Mutating a nanobody against a pteridine diphosphokinase

The target is 2-amino-4-hydroxy-6-hydroxymethyldihydropteridine diphosphokinase from an Armatimonadota bacterium.

Target sequence: MRVERPEEKTRKRCGYLSLGSNQGERRENLRKAVTALGKSGRIVVKRISRVYETAPIGEIAQADFLNLVVEIETQLSARELLAKTRQIEKEAGRVEGPRWGSRVIDIDILLLGAEQVKDEDLTIPHPRMLERAFVMVPLAELEPGLILENERAEMIAARLAKEQRIGAGIPL

Starting nanobody, numbered sequentially along the chain: QVQLVESGGGLVQPGGRLRLSCAASGFRGRVTIDQWYRQSPGTERELVAAIDNRDGSTDYGDSVKGRFTISRDNAKTTVYLEMNSLKPEDTATYYCSAYEFKVRYWGRGTQVTVSS

Folding the sequences together gives this model.
């Protein structure tokens, strides 16, 4: 009989999160989210990529996103990390965001160590990460030699940047 | 291919009710169908209802508050709009909208006509 148990804490692991904002004071929203991650007491923010502005991919006009990738170190399980990122998103929307479902801040888990997770509400590695310049460009900035699908992150990012509009990176 | 399909539109008398459904297909990851919009000819697209997939909270446009209810099937990626006490002013093409990883997608729309 398989016993379901709570998410198990493991040794410290390196993870990568994609943060985005397309409403209000977008850079300040990103700063607040990064600060909230670091204040959790269970997540250490190691590195922060530059901020990249992206146009919507093939879609009708919305406010452009500002995007960055954060490298973290944590002992949180995948489930605990998801819960924390969702809490940060909710608090940002509750305090500053419009009520219309606009995204003051989006936090997506890209990678957590070598985890392979395929749950209804959580997939790690993130299933869309290799398709988005707004993820791969900032990720490759931090870890150009990271191997994803037998290819270096910098090569994936370079290819996507030719196909998708992405601005020059600016410091957070 | 990513598709959003609205259904349930039609012709209804004033005071009537309709239930719209929106289903998603072709998405590879987690998709959030979270909004309904409407558009009448010669007007801009108007946000009608929204549901926050994180905590389930809802919000509505002033003109439909108290008459329309947005809800989600927790087991599937299907979202509904219950429309009660319909008025001729509610006549429009209704679009659902979904969000996946910083990209917003739109359905092709379903027509709702409220007329005697």
């Amino acid at each position: 009989m398989r016993v379901e148990r709570p998410e198990e804490k493991t040794r410290k692991r390196c993870g990568y999160l994609s943060l985005g904002s397309n409403q209000g004071e977008r850079r300040e929203n990103l700063r607040k989210a990064v600060t909230a991650l670091g204040k959790s007491g269970r997540i250490v923010v190691k590195r922060i990529s530059r901020v990249y502005e992206t146009a919507p991919i093939g879609e009708i006009a919305q406010a452009d996103f500002l995007n960055l990738v954060v490298e973290i170190e944590t002992q949180l399980s995948a489930r605990e990390l998801l819960a924390k990122t969702r809490q940060i998103e909710k608090e940002a929307g509750r305090v500053e965001g419009p009520r219309w479902g606009s995204r003051v801040i989006d936090i997506d888990i890209l990678l957590l160590g070598a985890e392979q997770v395929k749950d209804e509400d959580l997939t790690i590695p993130h299933p869309r990460m290799l398709e988005r310049a707004f993820v791969m460009v900032p990720l490759a900035e931090l870890e150009p030699g990271l191997i994803l699908e037998n290819e270096r992150a910098e090569m994936i990012a370079a290819r996507l940047a030719k196909e998708q509009r992405i601005g020059a990176g600016i410091p957070l | 291919q990513v598709q959003l399909v609205e259904s349930g539109g039609g012709l209804v008398q004033p005071g009537g009710r309709l239930r719209l459904s929106c289903a998603a297909s072709g998405f590879r990851g987690r998709v959030t169908i979270d909004q309904w919009y409407r558009q009448s000819p010669g007007t801009e697209r108007e946000l009608v209802a929204a549901i926050d997939n994180r905590d389930g909270s809802t919000d509505y446009g002033d003109s439909v508050k108290g008459r329309f209810t947005i809800s989600r099937d927790n087991a599937k990626t299907t979202v509904y709009l219950e429309m009660n006490s319909l008025k001729p002013e509610d006549t429009a093409t209704y679009y659902c909208s979904a969000y996946e990883f910083k990209v917003r997608y739109w359905g092709r729309g379903t027509q709702v006509t409220v007329s005697s």

All structures and binding effects described here are computed, and would need to be confirmed by experiment.

The first round introduces p.Arg54Pro in the binder's CDR2 loop and p.Phe101Glu in CDR3. The starting nanobody has no reliably modelled position on the target, so its contacts are unknown. With both mutations applied, predicted binding is reduced. The variant cannot be placed reliably either, leaving the loss unexplained, and the starting design remains the parent sequence.

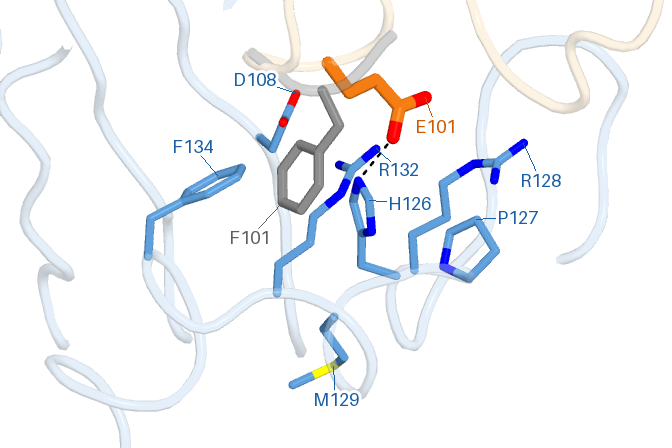
The p.Phe101Glu site with target Asp108, His126 and Phe134; old side chains are gray, new ones orange and target residues blue. Each close-up shows one of several predicted models, with close polar atoms joined by dashes; the text counts only contacts that most of the models share.

Round two pairs p.Thr32Ser in CDR1 with p.Phe101Pro, again without known contacts. For this variant, predicted binding deteriorates. Its placement stays uncertain, and neither mutation is kept.

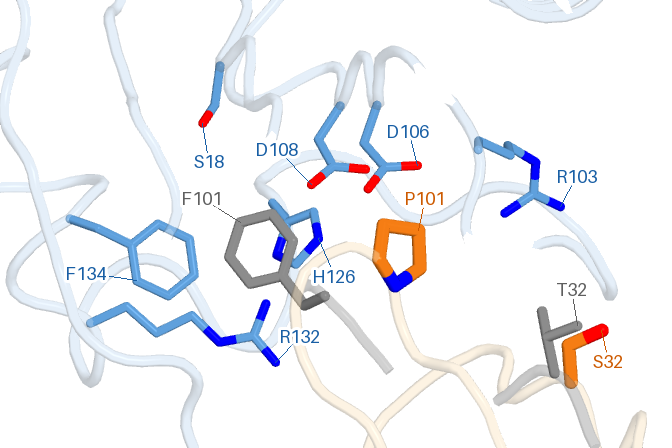
The p.Phe101Pro and p.Thr32Ser sites with target Arg103, Asp108 and Phe134.

Round three combines p.Ala50Gly in CDR2 with p.Phe101Val. Following these mutations, the nanobody is expected to bind more weakly. No dependable structure explains why, and although Phe101 has changed in every round so far, it has never changed alone.

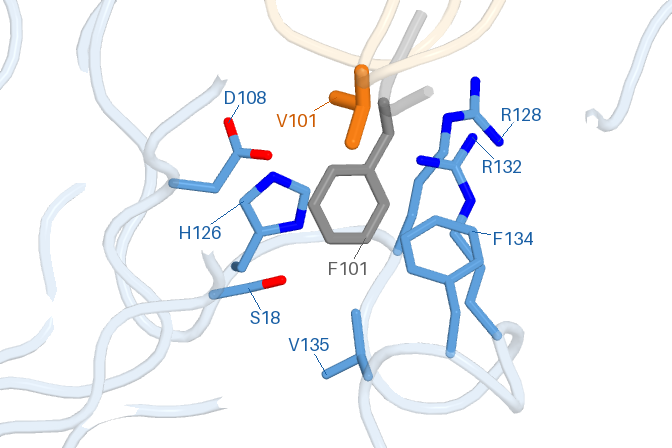
The p.Phe101Val site with target His126, Phe134 and Val135.

Round four makes p.Arg30Gln and p.Gln35Ser in CDR1, still on the starting sequence. With these applied, binding is predicted to be maintained. Contacts can now be assigned: Gln30 rests against target Asp121 and Leu122, while Ser35 has no consistent partner. The parent sequence is unchanged.

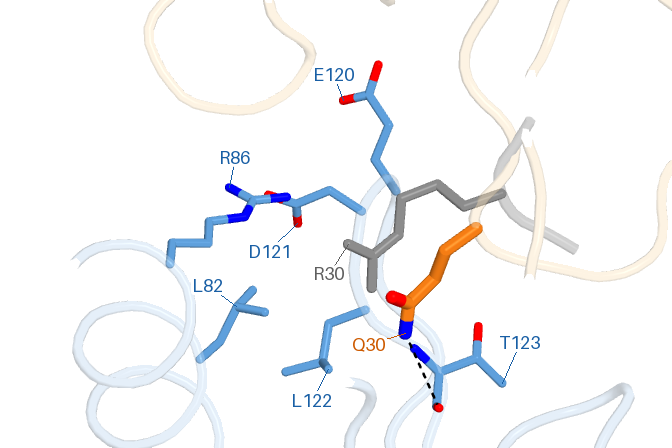
The p.Arg30Gln site with target Asp121 and Leu122.

Round five exchanges basic residues through p.Arg28Lys in CDR1 and p.Lys102Arg in CDR3, where the original contacts are also unknown. For this variant, computed binding improves, and it becomes the parent sequence.

Arg102 forms a salt bridge with target Asp108 and hydrogen bonds with Ser18, Asn67 and the backbone of Ser18 and Leu19, while packing against Gly20, Phe65 and Phe134. Its flat guanidinium group can donate more hydrogen bonds than lysine's amine, which plausibly suits this site. Lys28 lies against target Pro127 and the like-charged Arg128, and pairs with Glu131, so either mutation may contribute.

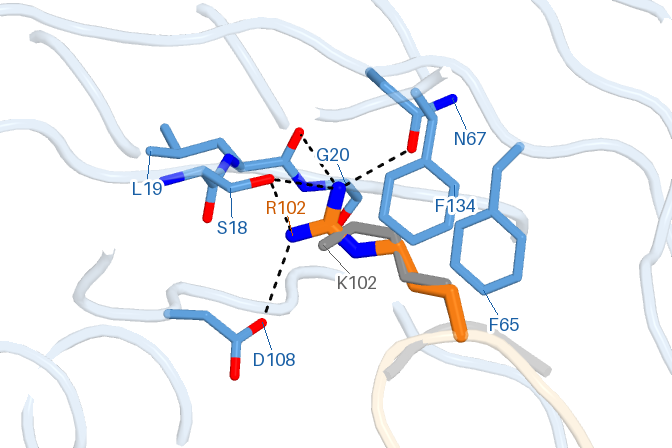
The p.Lys102Arg site with target Ser18, Asn67 and Asp108.

Round six brings p.Ala50Val and p.Asp59His to CDR2. Both original residues touch target Trp100, and Asp59 also meets target Arg99. With the pair applied, modelled binding is about the same. Both replacements still touch Trp100, suggesting a tolerant contact, though binder Arg30 loses its salt bridge to target Glu89. Neither is retained.

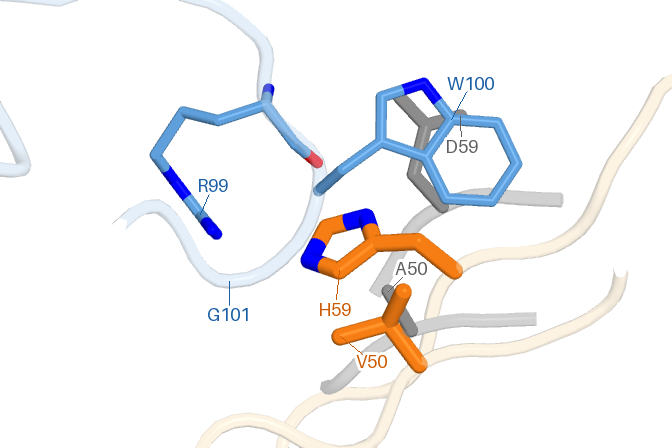
The p.Asp59His and p.Ala50Val sites with target Arg99 and Trp100.

Round seven tests p.Arg30Leu and p.Phe101Leu. Arg30 pairs with target Glu89 but sits near the positive Arg86 and Arg103. Phe101 contacts target Ser18, Asp108, His126, Arg128, Arg132, Phe134 and Val135. Following these mutations, the nanobody is predicted to bind more strongly, and both are carried forward.

Leu101 keeps all those partners except Ser18, while Leu30 only grazes the target around Asp121. Binder Val103 and Tyr105 gain contacts with target Arg132. Relief of repulsion at position 30 and a better fit of CDR3 are both possible causes.

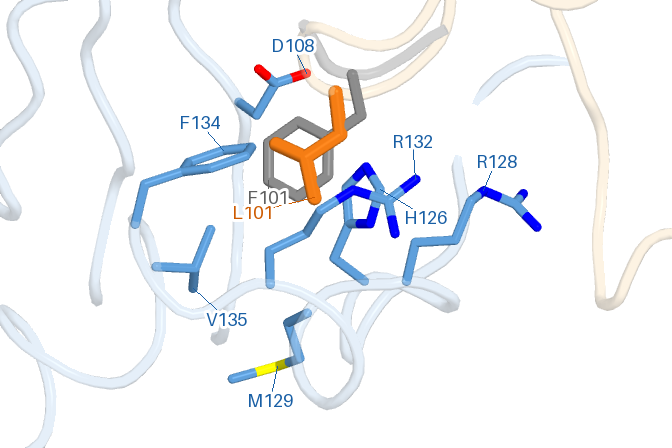
The p.Phe101Leu site with target His126, Arg132 and Phe134.

Round eight introduces p.Asp34Gly in CDR1 and p.Asp52Lys in CDR2. Asp34 brushes target Arg103, and Asp52 has no lasting partner. With these applied, expected binding is reduced, and both are dropped. Neither new residue engages the target steadily, so direct contacts do not explain the result.

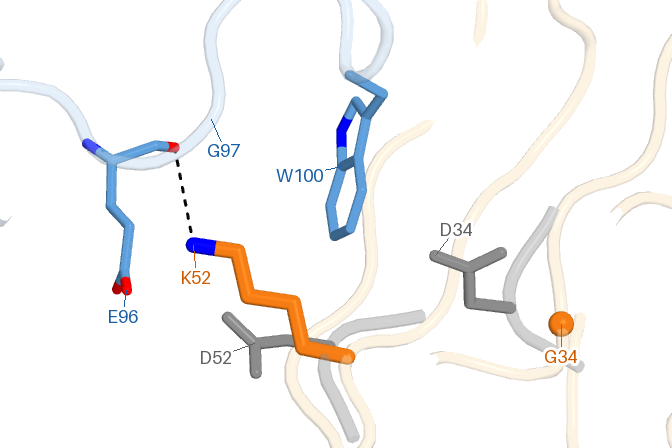
The p.Asp52Lys and p.Asp34Gly sites with target Glu96, Gly97 and Trp100, the old binder overlaid on the new pose.

Round nine combines p.Ile33Asp in CDR1 with p.Tyr99Arg in CDR3. Ile33 makes no stable contact, while Tyr99 lies against target Arg103 and hydrogen bonds with Asp106. For this variant, predicted binding improves greatly, making it the parent sequence.

Binder Arg99 forms a salt bridge with target Asp106, and binder Gly26 gains a backbone hydrogen bond to target Arg128. A charged partner probably suits Asp106 better than a neutral hydroxyl. Asp33 has no steady partner on the target, but an indirect contribution cannot be excluded.

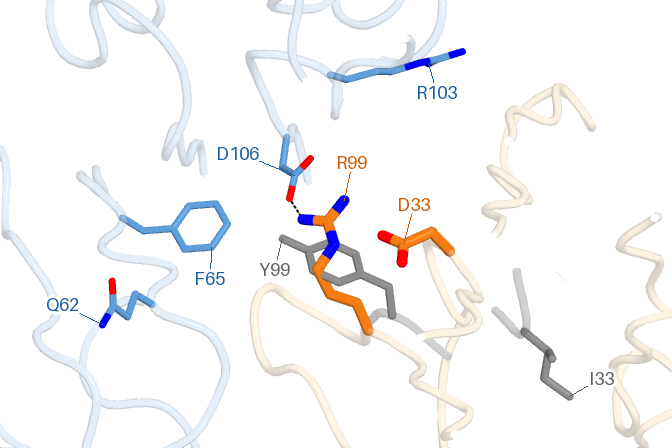
The p.Tyr99Arg and p.Ile33Asp sites with target Arg103 and Asp106.

Round ten makes p.Gly29Met in CDR1 and p.Leu101Gln. Gly29 scarcely reaches target Pro127, while Leu101 occupies its broad patch and makes a backbone hydrogen bond to target Arg132. Following these mutations, the nanobody is computed to bind more weakly, and neither is kept. Met29 packs against target His126 and Pro127, but Gln101 retains only His126 and Phe134. A polar amide may fill leucine's place poorly.

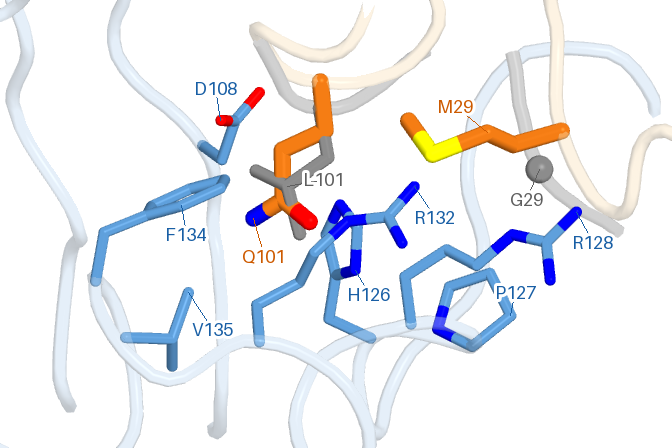
The p.Leu101Gln and p.Gly29Met sites with target His126, Pro127 and Phe134.

Round eleven tests p.Leu30Ile and p.Leu101Phe. Leu30 now rests on target Asp121, and Leu101 on the patch around Phe134. With both applied, predicted binding is reduced, so the leucines stay. The replacements keep the same packing partners, but the backbone bond from position 101 to target Arg132 disappears, as do salt bridges from binder Asp52, Arg54 and Asp55. The larger ring may shift how the nanobody sits.

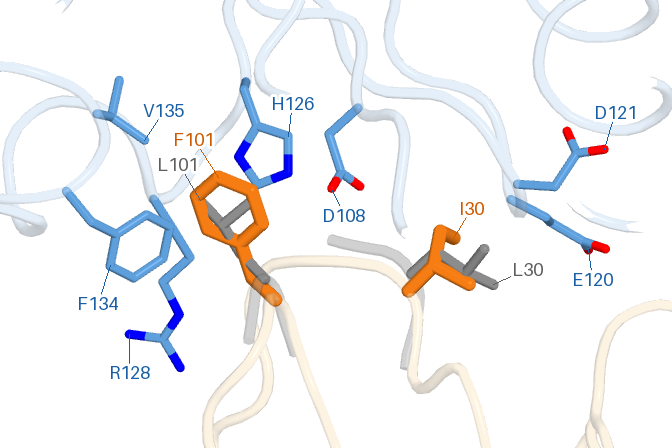
The p.Leu101Phe and p.Leu30Ile sites with target Asp121, His126 and Phe134.

Round twelve introduces p.Glu100Ser and p.Arg102Ser in CDR3. Glu100 pairs with target Arg128 and bonds through its backbone to Arg132, while Arg102 holds the network around target Asp108. For this variant, modelled binding deteriorates sharply, and it is discarded. The nanobody can no longer be placed with confidence, presumably because short, neutral serines cannot replace one or both charged anchors.

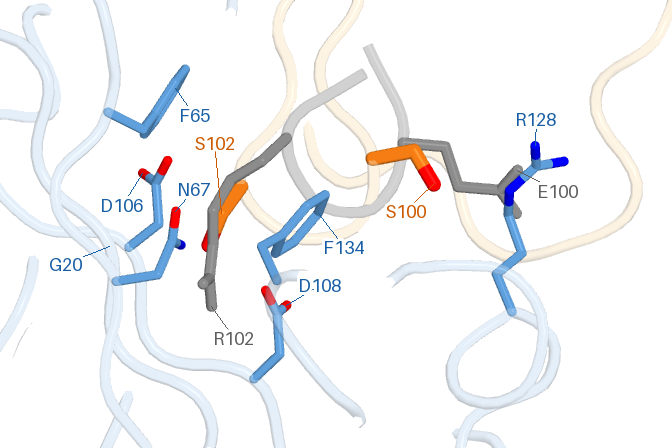
The p.Arg102Ser and p.Glu100Ser sites with target Asn67, Asp108 and Arg128.

Round thirteen applies p.Leu30Pro and p.Leu101Phe to the leucines touching target Asp121 and the Phe134 patch. Following these mutations, the nanobody is expected to bind more weakly, and the parent sequence stands. Packing persists, but the backbone bond and CDR2 salt bridges lost in round eleven vanish again. This implicates phenylalanine, although position 30 changes both times.

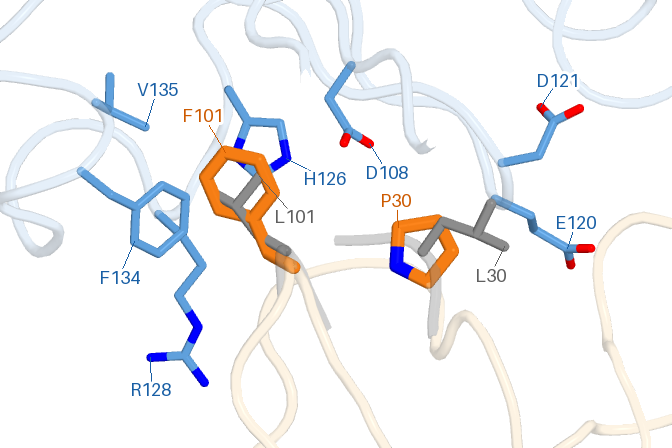
The p.Leu101Phe and p.Leu30Pro sites with target Asp121, His126 and Phe134.

Round fourteen pairs p.Phe27Leu in CDR1 with p.Arg104Lys in CDR3. Phe27 skims target Arg128, and Arg104 has no regular partner. With these applied, computed binding is reduced, and both are set aside. Leu27 remains marginal, while Lys104 gains a salt bridge to target Glu59 and a backbone bond with Ile57. However, binder Lys28 and Asp52 lose their bridges to target Glu131 and Arg94, which may outweigh the gain.

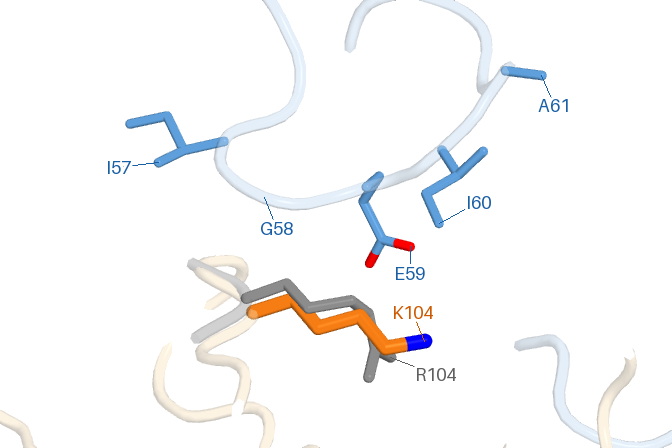
The p.Arg104Lys site with target Ile57, Gly58 and Glu59.

Round fifteen makes p.Asp55Tyr and p.Ser57Asp in CDR2. Asp55 pairs with target Arg94 and Arg103, and Ser57 hydrogen bonds with that same Arg94. For this variant, predicted binding persists essentially unchanged, and it is not adopted. Asp57 takes over both salt bridges, while Tyr55 lies against target Arg86, Lys90 and Arg103 and hydrogen bonds with Glu89. The negative charge can apparently come from either position.

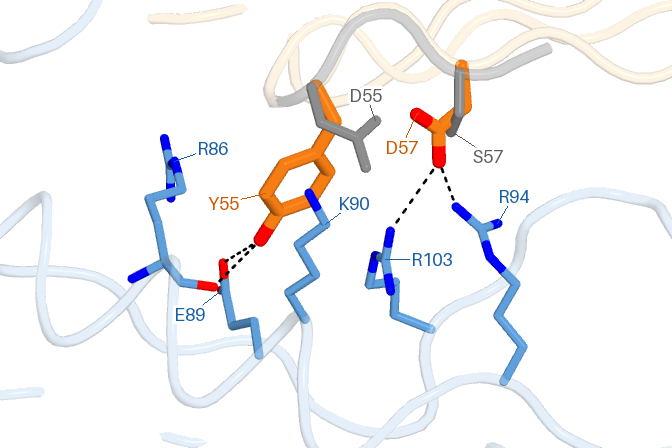
The p.Asp55Tyr and p.Ser57Asp sites with target Glu89, Arg94 and Arg103.

Round sixteen tests p.Arg54Pro and p.Val103Gln. Arg54 bridges target Glu89 and Asp106, and Val103 in CDR3 packs against target Arg132 and Phe134. Following these mutations, the nanobody is predicted to bind far more weakly, and neither is kept. Pro54 touches only target Arg86, and Gln103 trades its packing for a hydrogen bond to target Arg132. Binder Asp52, Asp55 and Ser57 also lose polar contacts, suggesting a wider disturbance of CDR2.

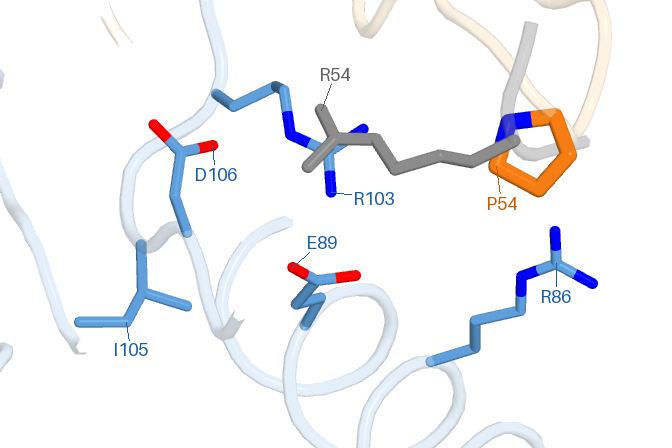
The p.Arg54Pro site with target Arg86, Glu89 and Asp106.

The best design is therefore that of round nine, carrying p.Arg28Lys, p.Arg30Leu, p.Ile33Asp, p.Tyr99Arg, p.Phe101Leu and p.Lys102Arg. Its interface is modelled with confidence, and its predicted binding is far better than at the start.

Final sequence: QVQLVESGGGLVQPGGRLRLSCAASGFKGLVTDDQWYRQSPGTERELVAAIDNRDGSTDYGDSVKGRFTISRDNAKTTVYLEMNSLKPEDTATYYCSARELRVRYWGRGTQVTVSS

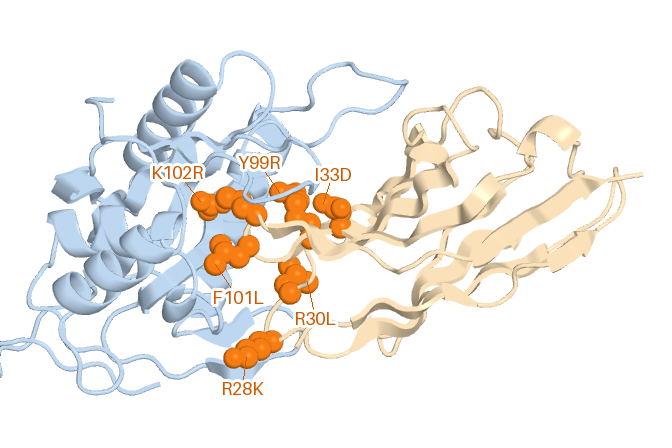
The whole complex, with the target pale blue, the binder pale orange and the mutated side chains as orange spheres.

The predictions favor a binder anchored by CDR3: arginine at 99 for target Asp106, glutamate at 100 for target Arg128, and arginine at 102 for the target's Ser18, Asn67 and Asp108 site. Aliphatic side chains, leucine at 101 and valine at 103, suit the surface around target Phe134. In CDR2 they favor arginine at 54 for target Glu89 and Asp106, flanked by acids at 52 and at 55 or 57 for target Arg94 and Arg103. In CDR1, lysine at 28 reaches target Glu131, and an uncharged leucine suits position 30.

Although mutations are only ever tested in pairs, the predictions argue against shortening the charged CDR3 anchors, placing polar residues at 101 or 103, restoring phenylalanine at 101, putting proline at 54, or gaining peripheral contacts at the expense of established salt bridges.